# Antibody variants against a probable Fe(2+)-trafficking protein

The target is the probable Fe(2+)-trafficking protein of Anaeromyxobacter sp.

Target sequence: MARMVMCKKLGKELPGLTFKPFPNELGQRIYDSVSQDAWKLWLEHFKMIMNEYRLSPADPRSQEILYQQAEQFFFSEGAQLPPDYRPPRSKG

Starting antibody Fv, with heavy (H:) and light (L:) chains each numbered sequentially: VH: QVQLVQSGAEVKKPGASVKVSCKASGYTFTDYDIHWVRQAPGQGLEWMGYIDPGDGSTKYNEKFKGKATMTSDTSASTAYMELSSLRSDDTAVYYCAREGYYGGQLEMYWGQGTTVTVSS VL: DIVMTQSPSTLSASVGDRVTITCKASQSVMYFAAWYQQKPGKAPKLLISDASALKSGVPSRFSGSGSGTEFTLTISSLQPDDFATYFCQQYDSYPWTFGQGTKLEIK

In silico complex, binder last:
């Protein structure tokens, strides 16, 4: 049976992640309150960020961006998606 | 076309040093990190570290600190890796590789490898 | 360091078979996983980046999937050219780490 979380991003109870995404307090917070579906939206969002920047994911500056953007995406005030949100087209 | 051409095979005795070169062409050398990866005979791949030719900064896998020294010469578009105090277990193929991103996706370009053999 | 544990270590298969190679990361690497093919005496060749992005010039019978801690490489119908050693890699964090490799042998 999938572990259920009250998904902060999507505003309803949904299956949570099967892994802790970051080895820190933010990672635990996401594990506790972000669904698999919201995580997929985050991955698409972050891909667009990285597409505009030519930094290695492993660069400390990229790590700083990663944690900052993830916290903003899931937990900032008003972070729940607007009703008319449409993901960017896939394929680059 | 991005291309990395490495120096030729080396045979060394224990205690010696060796400096492997990696000449880059087809792109702006200072814009991308050059990584070094080794492969001991019959074994997998080990990341050794990188150099950023833009500012000369380096990052080493802790396993190779004190063993490897990475440098670059921007006027020659060439990265170097020097191995000191060679031992027989330093025998391996050493690759340079350029990390790049196109459309946000990783593109890796590899040199052909340099075989370093350390034997008495 | 993030440990990439690859399975199986050796895989025997016939031309035309579908094969799957699995790689597990000791912590999340998001989608920053790559798959390489290596033939004897040659440099690794990047097949898949970003867990699932097929690189230019790589046959479409190769595919990758996964995110977080589990990743797979699938070859849908093996060809003679596919017998080689395959490595996964994470590039989410330094040090970069590779799986120990899977030798794909003709049966």
């Amino acid at each position: 049976m999938a572990r259920m979380v009250m998904c902060k991003k999507l505003g309803k109870e949904l299956p949570g992640l099967t892994f802790k995404p970051f080895p820190n307090e933010l990672g635990q917070r996401i594990y506790d309150s972000v669904s698999q579906d919201a995580w997929k939206l985050w991955l698409e969002h972050f891909k667009m960020i990285m597409n505009e920047y030519r930094l290695s994911p492993a660069d400390p500056r990229s790590q700083e961006i990663l944690y900052q953007q993830a916290e903003q995406f899931f937990f900032s005030e008003g972070a729940q998606l607007p009703p008319d949100y449409r993901p960017p087209r896939s394929k680059g | 076309q991005v291309q990395l051409v490495q120096s030729g095979a080396e045979v060394k005795k224990p205690g010696a040093s060796v400096k492997v070169s990696c000449k880059a062409s087809g792109y702006t050398f200072t814009d991308y990190d050059i990584h070094w990866v080794r492969q001991a005979p019959g074994q997998g791949l080990e990341w050794m570290g990188y150099i950023d030719p833009g500012d000369g900064s380096t990052k080493y896998n802790e396993k190779f600190k004190g063993k490897a020294t990475m440098t670059s010469d921007t006027s020659a578009s060439t990265a170097y890796m020097e191995l000191s105090s060679l031992r027989s277990d330093d025998t391996a193929v050493y690759y340079c590789a350029r990390e790049g991103y196109y459309g946000g996706q990783l593109e890796m370009y590899w040199g052909q490898g340099t075989t370093v053999t350390v034997s008495s | 360091d993030i440990v990439m544990t690859q399975s199986p270590s050796t895989l025997s298969a016939s031309v035309g078979d579908r094969v799957t190679i699995t790689c597990k990361a000791s912590q999340s690497v998001m989608y920053f996983a790559a798959w390489y093919q290596q033939k004897p005496g040659k440099a690794p060749k990047l097949l898949i980046s970003d867990a699932s992005a097929l690189k230019s010039g790589v046959p479409s019978r190769f595919s990758g999937s996964g995110s977080g801690t589990e990743f797979t490489l699938t070859i849908s119908s093996l060809q003679p050219d596919d017998f080689a050693t395959y490595f996964c890699q994470q590039y989410d964090s330094y040090p970069w780490t590779f799986g120990q490799g899977t030798k794909l042998e003709i049966k």

All structures and binding outcomes here are predicted by computation, not measured.

## CDR-L1, CDR-L3 and their neighbours

Q: Is the binder with L:Y31F predicted to be weaker or stronger than the starting design, our first reference?

A: Weaker, so the reference stays. Like L:Tyr31, phenylalanine rests against target Leu43, Phe46 and Lys47, so local packing does not explain the drop. Elsewhere, hydrogen bonds to target Asn51 and Ser56 disappear, while the heavy chain picks up contacts near the target's C-terminus.

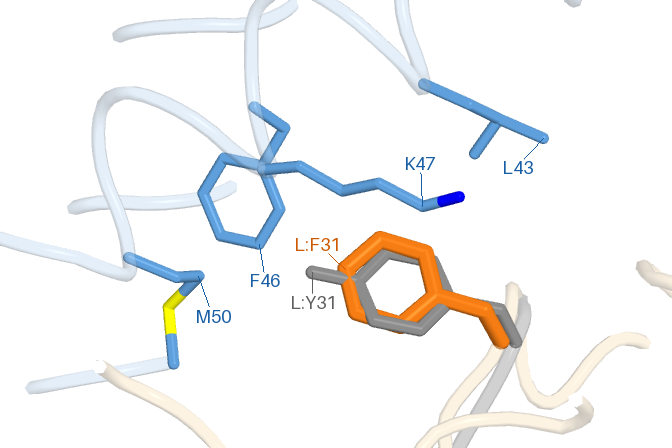
L:Y31F beside target Leu43, Phe46 and Lys47, with the old side chain gray, the new one orange and target residues blue. Only one of the repeated predictions is pictured each time, with dashes for its possible hydrogen bonds; the text goes by what most predictions agree on, which may be fewer bonds.

Q: Where does the variant with L:S28L, L:Y31Q and L:Y91F belong: stronger binder, weaker binder or no change?

A: A far weaker binder by prediction, and it is dropped. In the reference, L:Ser28 meets target Phe19 and Pro21, L:Tyr31 lies along the target helix bearing Phe46, and L:Tyr91 touches target Pro57. The variant cannot be placed reliably on the target, and no single swap can be blamed.

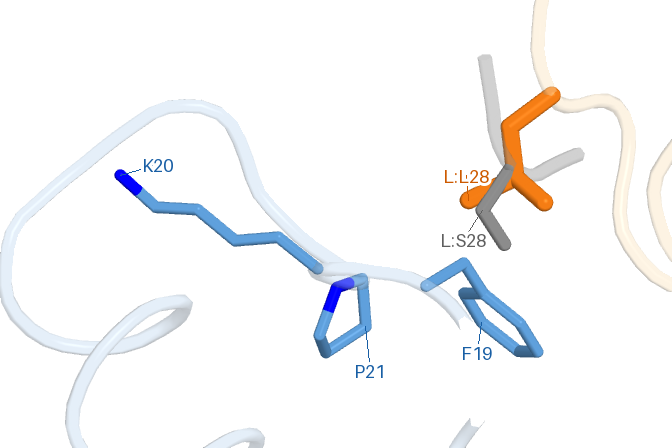
L:S28L beside target Phe19, Lys20 and Pro21.

Q: How do H:E99H, L:D92I and L:Y94I together affect recognition of the target?

A: Predicted recognition suffers badly, and the reference stands. H:Glu99 and L:Tyr94 both hydrogen-bond to target Ser56 in the reference, while L:Asp92 only grazes the surface. Replacing both partners of that serine may be costly, but the variant yields no dependable complex in which to check.

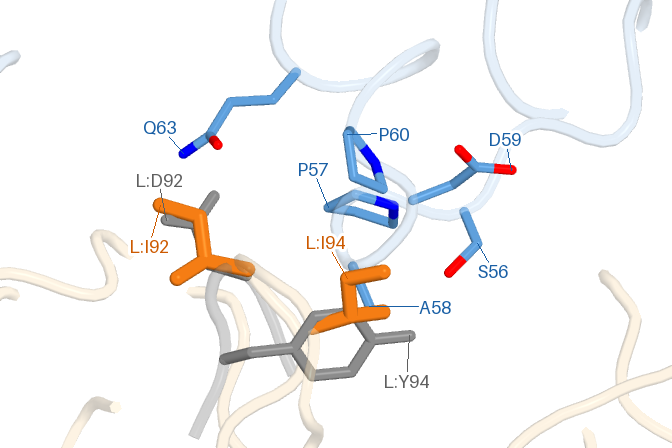
L:Y94I and L:D92I beside target Ser56, Pro57, Ala58 and Gln63.

Q: Is L:S93V likely to strengthen binding?

A: No, it is predicted to be about neutral and is not kept. Serine and valine alike only brush target Ala58 and Gln63, so a more hydrophobic side chain probably has little to bury itself against.

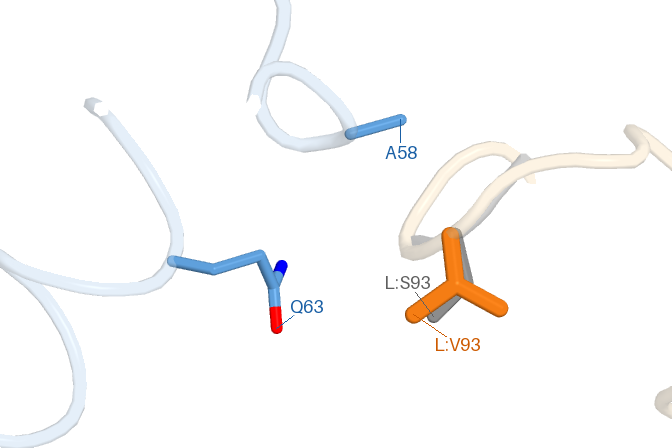
L:S93V beside target Ala58 and Gln63.

## Around target Lys47 and Ala58

Q: Weaker or stronger: the binder with H:Y102D, L:S52D and L:Y94W?

A: Stronger in the prediction, and this variant becomes the reference. L:Ser52 has no stable target contact, whereas L:Asp52 forms a salt bridge with target Lys47. L:Trp94 lies against target Ser56 and Ala58, giving up the tyrosine's hydrogen bond to that serine. Neither residue at H:102 engages the target steadily. The charge pair is a plausible contributor, but this variant cannot apportion credit.

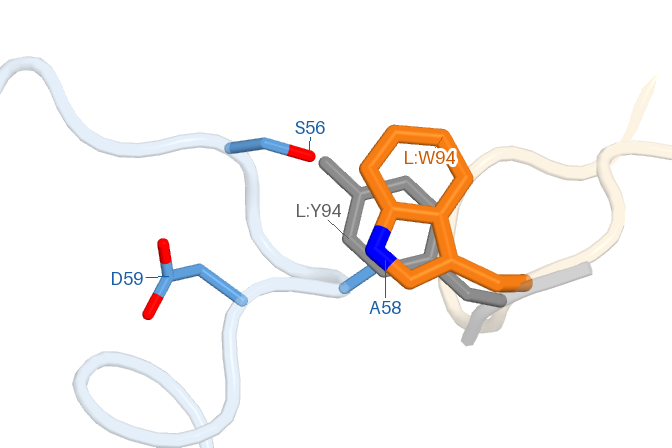
L:Y94W beside target Ser56, Ala58 and Asp59.

Q: On this reference, does L:Y31F count as a stronger binder, a weaker binder or no change?

A: A weaker binder, as modelled, so tyrosine stays. Both rings contact target Phe46 and Lys47. Nearby, L:Ser67 loses a hydrogen bond to target Trp39, and L:Asp52 comes close to the like-charged target Glu44. Two losses from the same swap suggest that the hydroxyl matters, though the contacts reveal no direct partner for it.

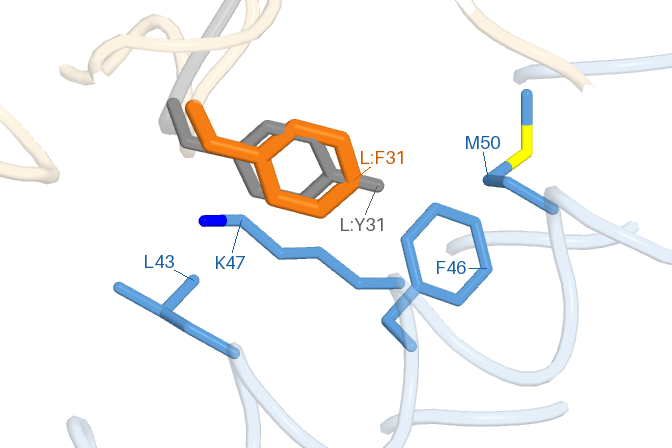
L:Y31F beside target Leu43, Phe46, Lys47 and Met50.

Q: What does L:W94Y do to recognition of the target?

A: Predicted recognition looks essentially the same, and tryptophan is retained. Tyrosine keeps the contact with target Ala58 but not the packing against Ser56. Either aromatic seems adequate, which suggests that the earlier gain owes more to L:S52D, H:Y102D or both.

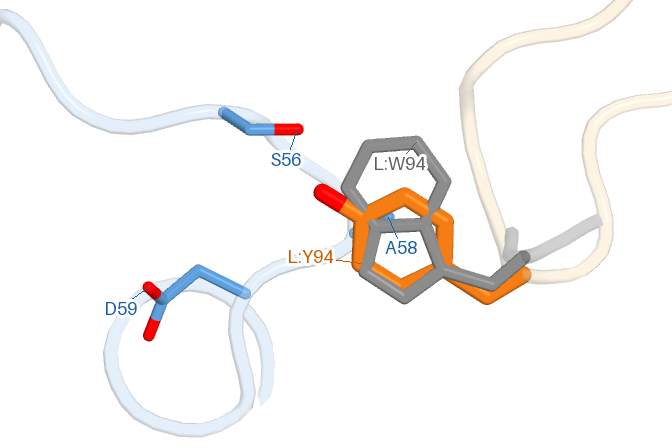
L:W94Y beside target Ser56, Ala58 and Asp59.

## CDR-L3 and CDR-H3

Q: Should we expect L:D92F to strengthen binding?

A: Yes, the predicted gain is large, and the variant becomes the reference. L:Asp92 only skims target Pro57, Ala58 and Gln63. L:Phe92 settles against target Phe22, Gln63 and Leu66, and its backbone hydrogen-bonds to that glutamine. L:Tyr31 also regains contact with target Leu43. The ring probably covers a largely nonpolar patch that a short, charged side chain cannot use.

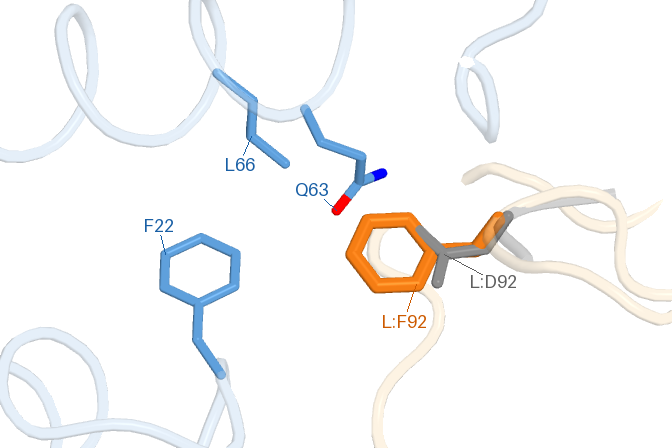
L:D92F beside target Phe22, Gln63 and Leu66.

Q: Does H:G103K make the binder weaker or stronger?

A: Neither, by prediction, so glycine stays. Both residues make only glancing contact with target Asn51, and the lysine finds no charged partner. A few light-chain contacts lapse, including that between L:Phe92 and target Phe22, without evident cost.

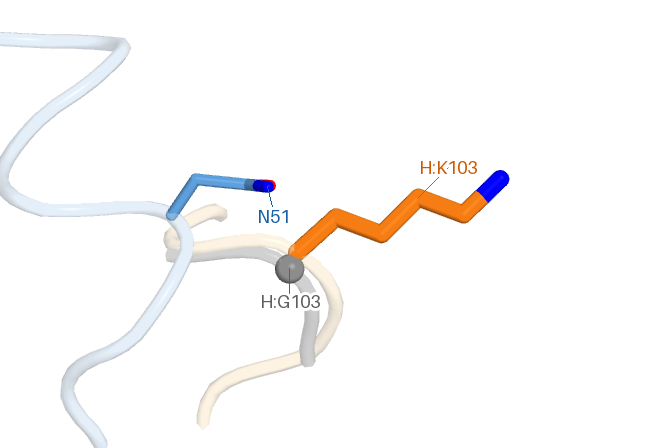
H:G103K beside target Asn51.

Q: Which bin fits L:W94V: stronger binder, weaker binder or no change?

A: Weaker binder, as computed, and the swap is discarded. In this reference, L:Trp94 covers target Ser56 and Ala58 and hydrogen-bonds to the alanine's backbone. Valine hardly reaches that alanine, and the salt bridge to target Lys47 is lost too. Since tyrosine is tolerated, the position appears to need the reach of a large ring.

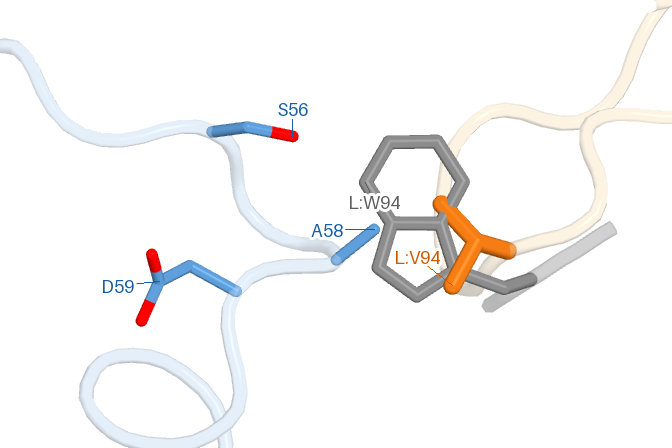
L:W94V beside target Ser56, Ala58 and Asp59.

## Along the target helix from Trp39 to Lys47

Q: How does recognition of the target respond to L:M30V?

A: Predicted recognition improves slightly, making this the reference. L:Met30 touches target Phe22, Trp39, Trp42, Leu43, Phe46 and Leu66, of which valine keeps Phe22, Trp39 and Trp42. The contacts alone do not explain the gain. Perhaps compact valine gives up less flexibility on binding while still suiting the aromatic cluster.

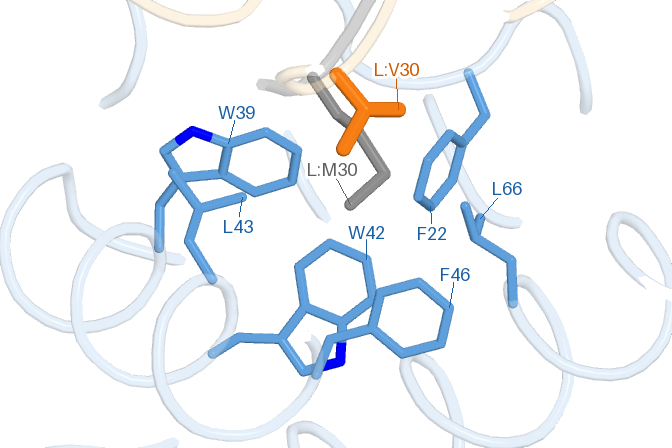
L:M30V beside target Phe22, Trp39, Trp42, Leu43, Phe46 and Leu66.

Q: Is L:D52Q likely to tighten binding?

A: No, it is predicted to weaken it slightly, so aspartate stays. The salt bridge with target Lys47 gives way to a faint touch from neutral glutamine, and H:Tyr101 loses contact with target Arg54. The charge pair seems worth only a little.

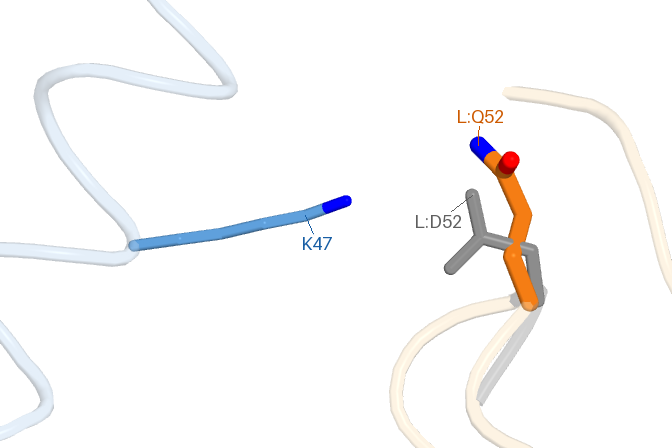
L:D52Q beside target Lys47.

Q: Weaker or stronger: the binder with L:V30T?

A: Weaker in the model, and valine is kept. Threonine holds on to target Trp39 but loses Phe22 and Trp42, and the hydrogen bond from L:Ser67 to target Trp39 also goes. Threonine is shaped like valine, with a hydroxyl replacing a methyl, so polarity in an aromatic pocket is the likely problem.

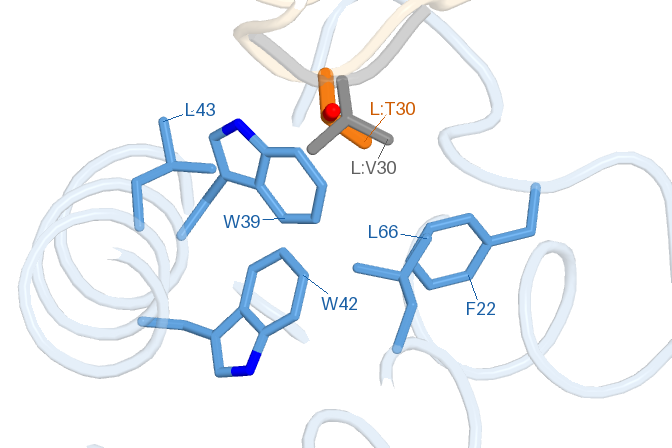
L:V30T beside target Phe22, Trp39 and Trp42.

## Around target Asn51 to Ala58

Q: How should the variant with H:G103K, L:D52S and L:W94Y be sorted: stronger, weaker or no change?

A: No appreciable change is predicted, and the reference holds. H:Lys103 stays marginal at target Asn51, L:Tyr94 preserves the contact with target Ala58, and L:Ser52 forfeits the salt bridge with target Lys47. New heavy-chain contacts with target Lys91 and Gly92 might compensate, or the bridge may simply matter little.

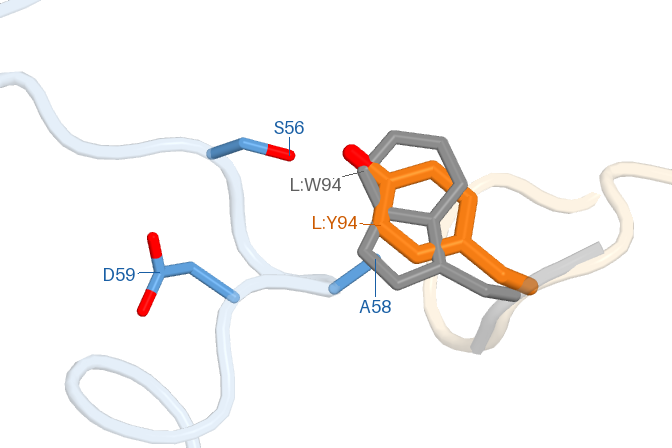
L:W94Y beside target Ser56, Ala58 and Asp59.

Q: What is the effect of H:Y101W on recognition of the target?

A: Modelled recognition is about the same, so tyrosine remains. Both rings lie against target Arg54, Ser56 and Pro57, suggesting that the larger one adds little. H:Glu99 loses its hydrogen bond to target Ser56, while L:Phe32 gains contact with target Leu66.

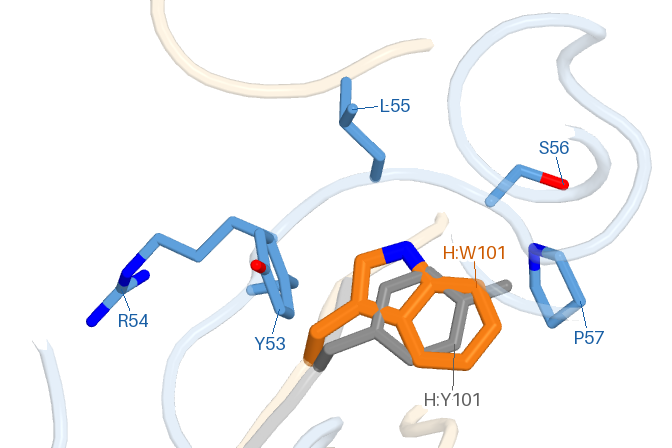
H:Y101W beside target Arg54, Ser56 and Pro57.

Q: Are H:Y101Q, H:G104I and L:W94V together likely to strengthen binding?

A: No, predicted binding is far weaker, and the variant is dropped. H:Gln101 leaves target Arg54, Ser56 and Pro57, and L:Val94 scarcely meets target Ala58. H:Ile104 gains contact with target Met50, Asn51 and Tyr53 but lacks the glycine's backbone hydrogen bond to that asparagine. L:W94V is unfavorable alone, but the shares of the other swaps cannot be separated.

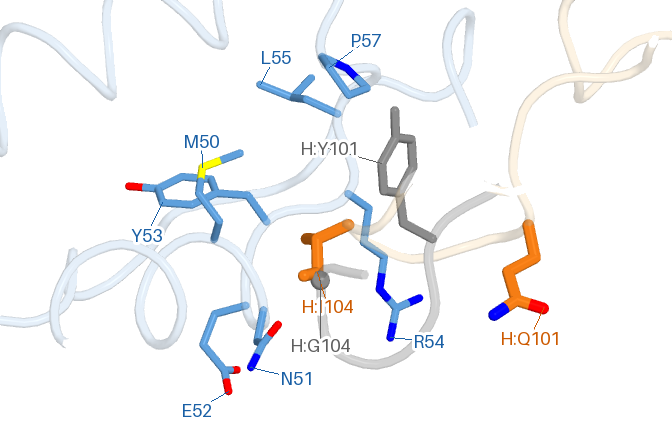
H:G104I and H:Y101Q beside target Met50, Asn51, Tyr53, Arg54 and Pro57.

## The whole interface

The best design overall carries H:Y102D, L:M30V, L:S52D, L:D92F and L:Y94W. Its interface is modelled with confidence, and its predicted binding is far better than that of the start.

Final sequence: VH: QVQLVQSGAEVKKPGASVKVSCKASGYTFTDYDIHWVRQAPGQGLEWMGYIDPGDGSTKYNEKFKGKATMTSDTSASTAYMELSSLRSDDTAVYYCAREGYDGGQLEMYWGQGTTVTVSS VL: DIVMTQSPSTLSASVGDRVTITCKASQSVVYFAAWYQQKPGKAPKLLISDADALKSGVPSRFSGSGSGTEFTLTISSLQPDDFATYFCQQYFSWPWTFGQGTKLEIK

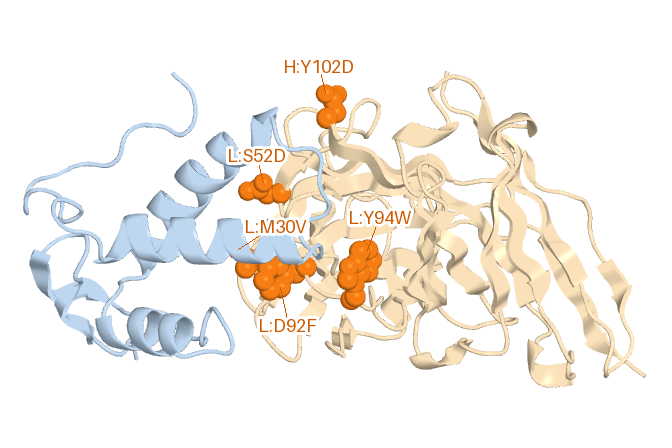
The final complex, with the target pale blue, the binder pale orange and side chains that differ from the start as orange spheres.

The predictions favor nonpolar side chains facing the target's hydrophobic surface. Phenylalanine at L:92, against target Gln63 and Leu66, gives the largest gain of any single swap. At L:30, among target Phe22, Trp39 and Trp42, valine is slightly preferred to methionine. Next door, L:31 does best as tyrosine, over target Phe46 and Lys47.

Along the target loop from Arg54 to Ala58, the predictions accept tyrosine or tryptophan at both L:94 and H:101. Aspartate at L:52, opposite target Lys47, offers at most a modest benefit. H:Glu99 and H:Gly104 supply hydrogen bonds, and L:Phe32 and L:Tyr91 rest on target Pro57, though none of these is tested alone. The peripheral positions L:93 and H:103 tolerate the swaps tried.

The predictions argue against aspartate at L:92, polar threonine at L:30, removing the hydroxyl at L:31, shrinking L:94 to valine, and replacing several of the closely packed or hydrogen-bonded residues at once.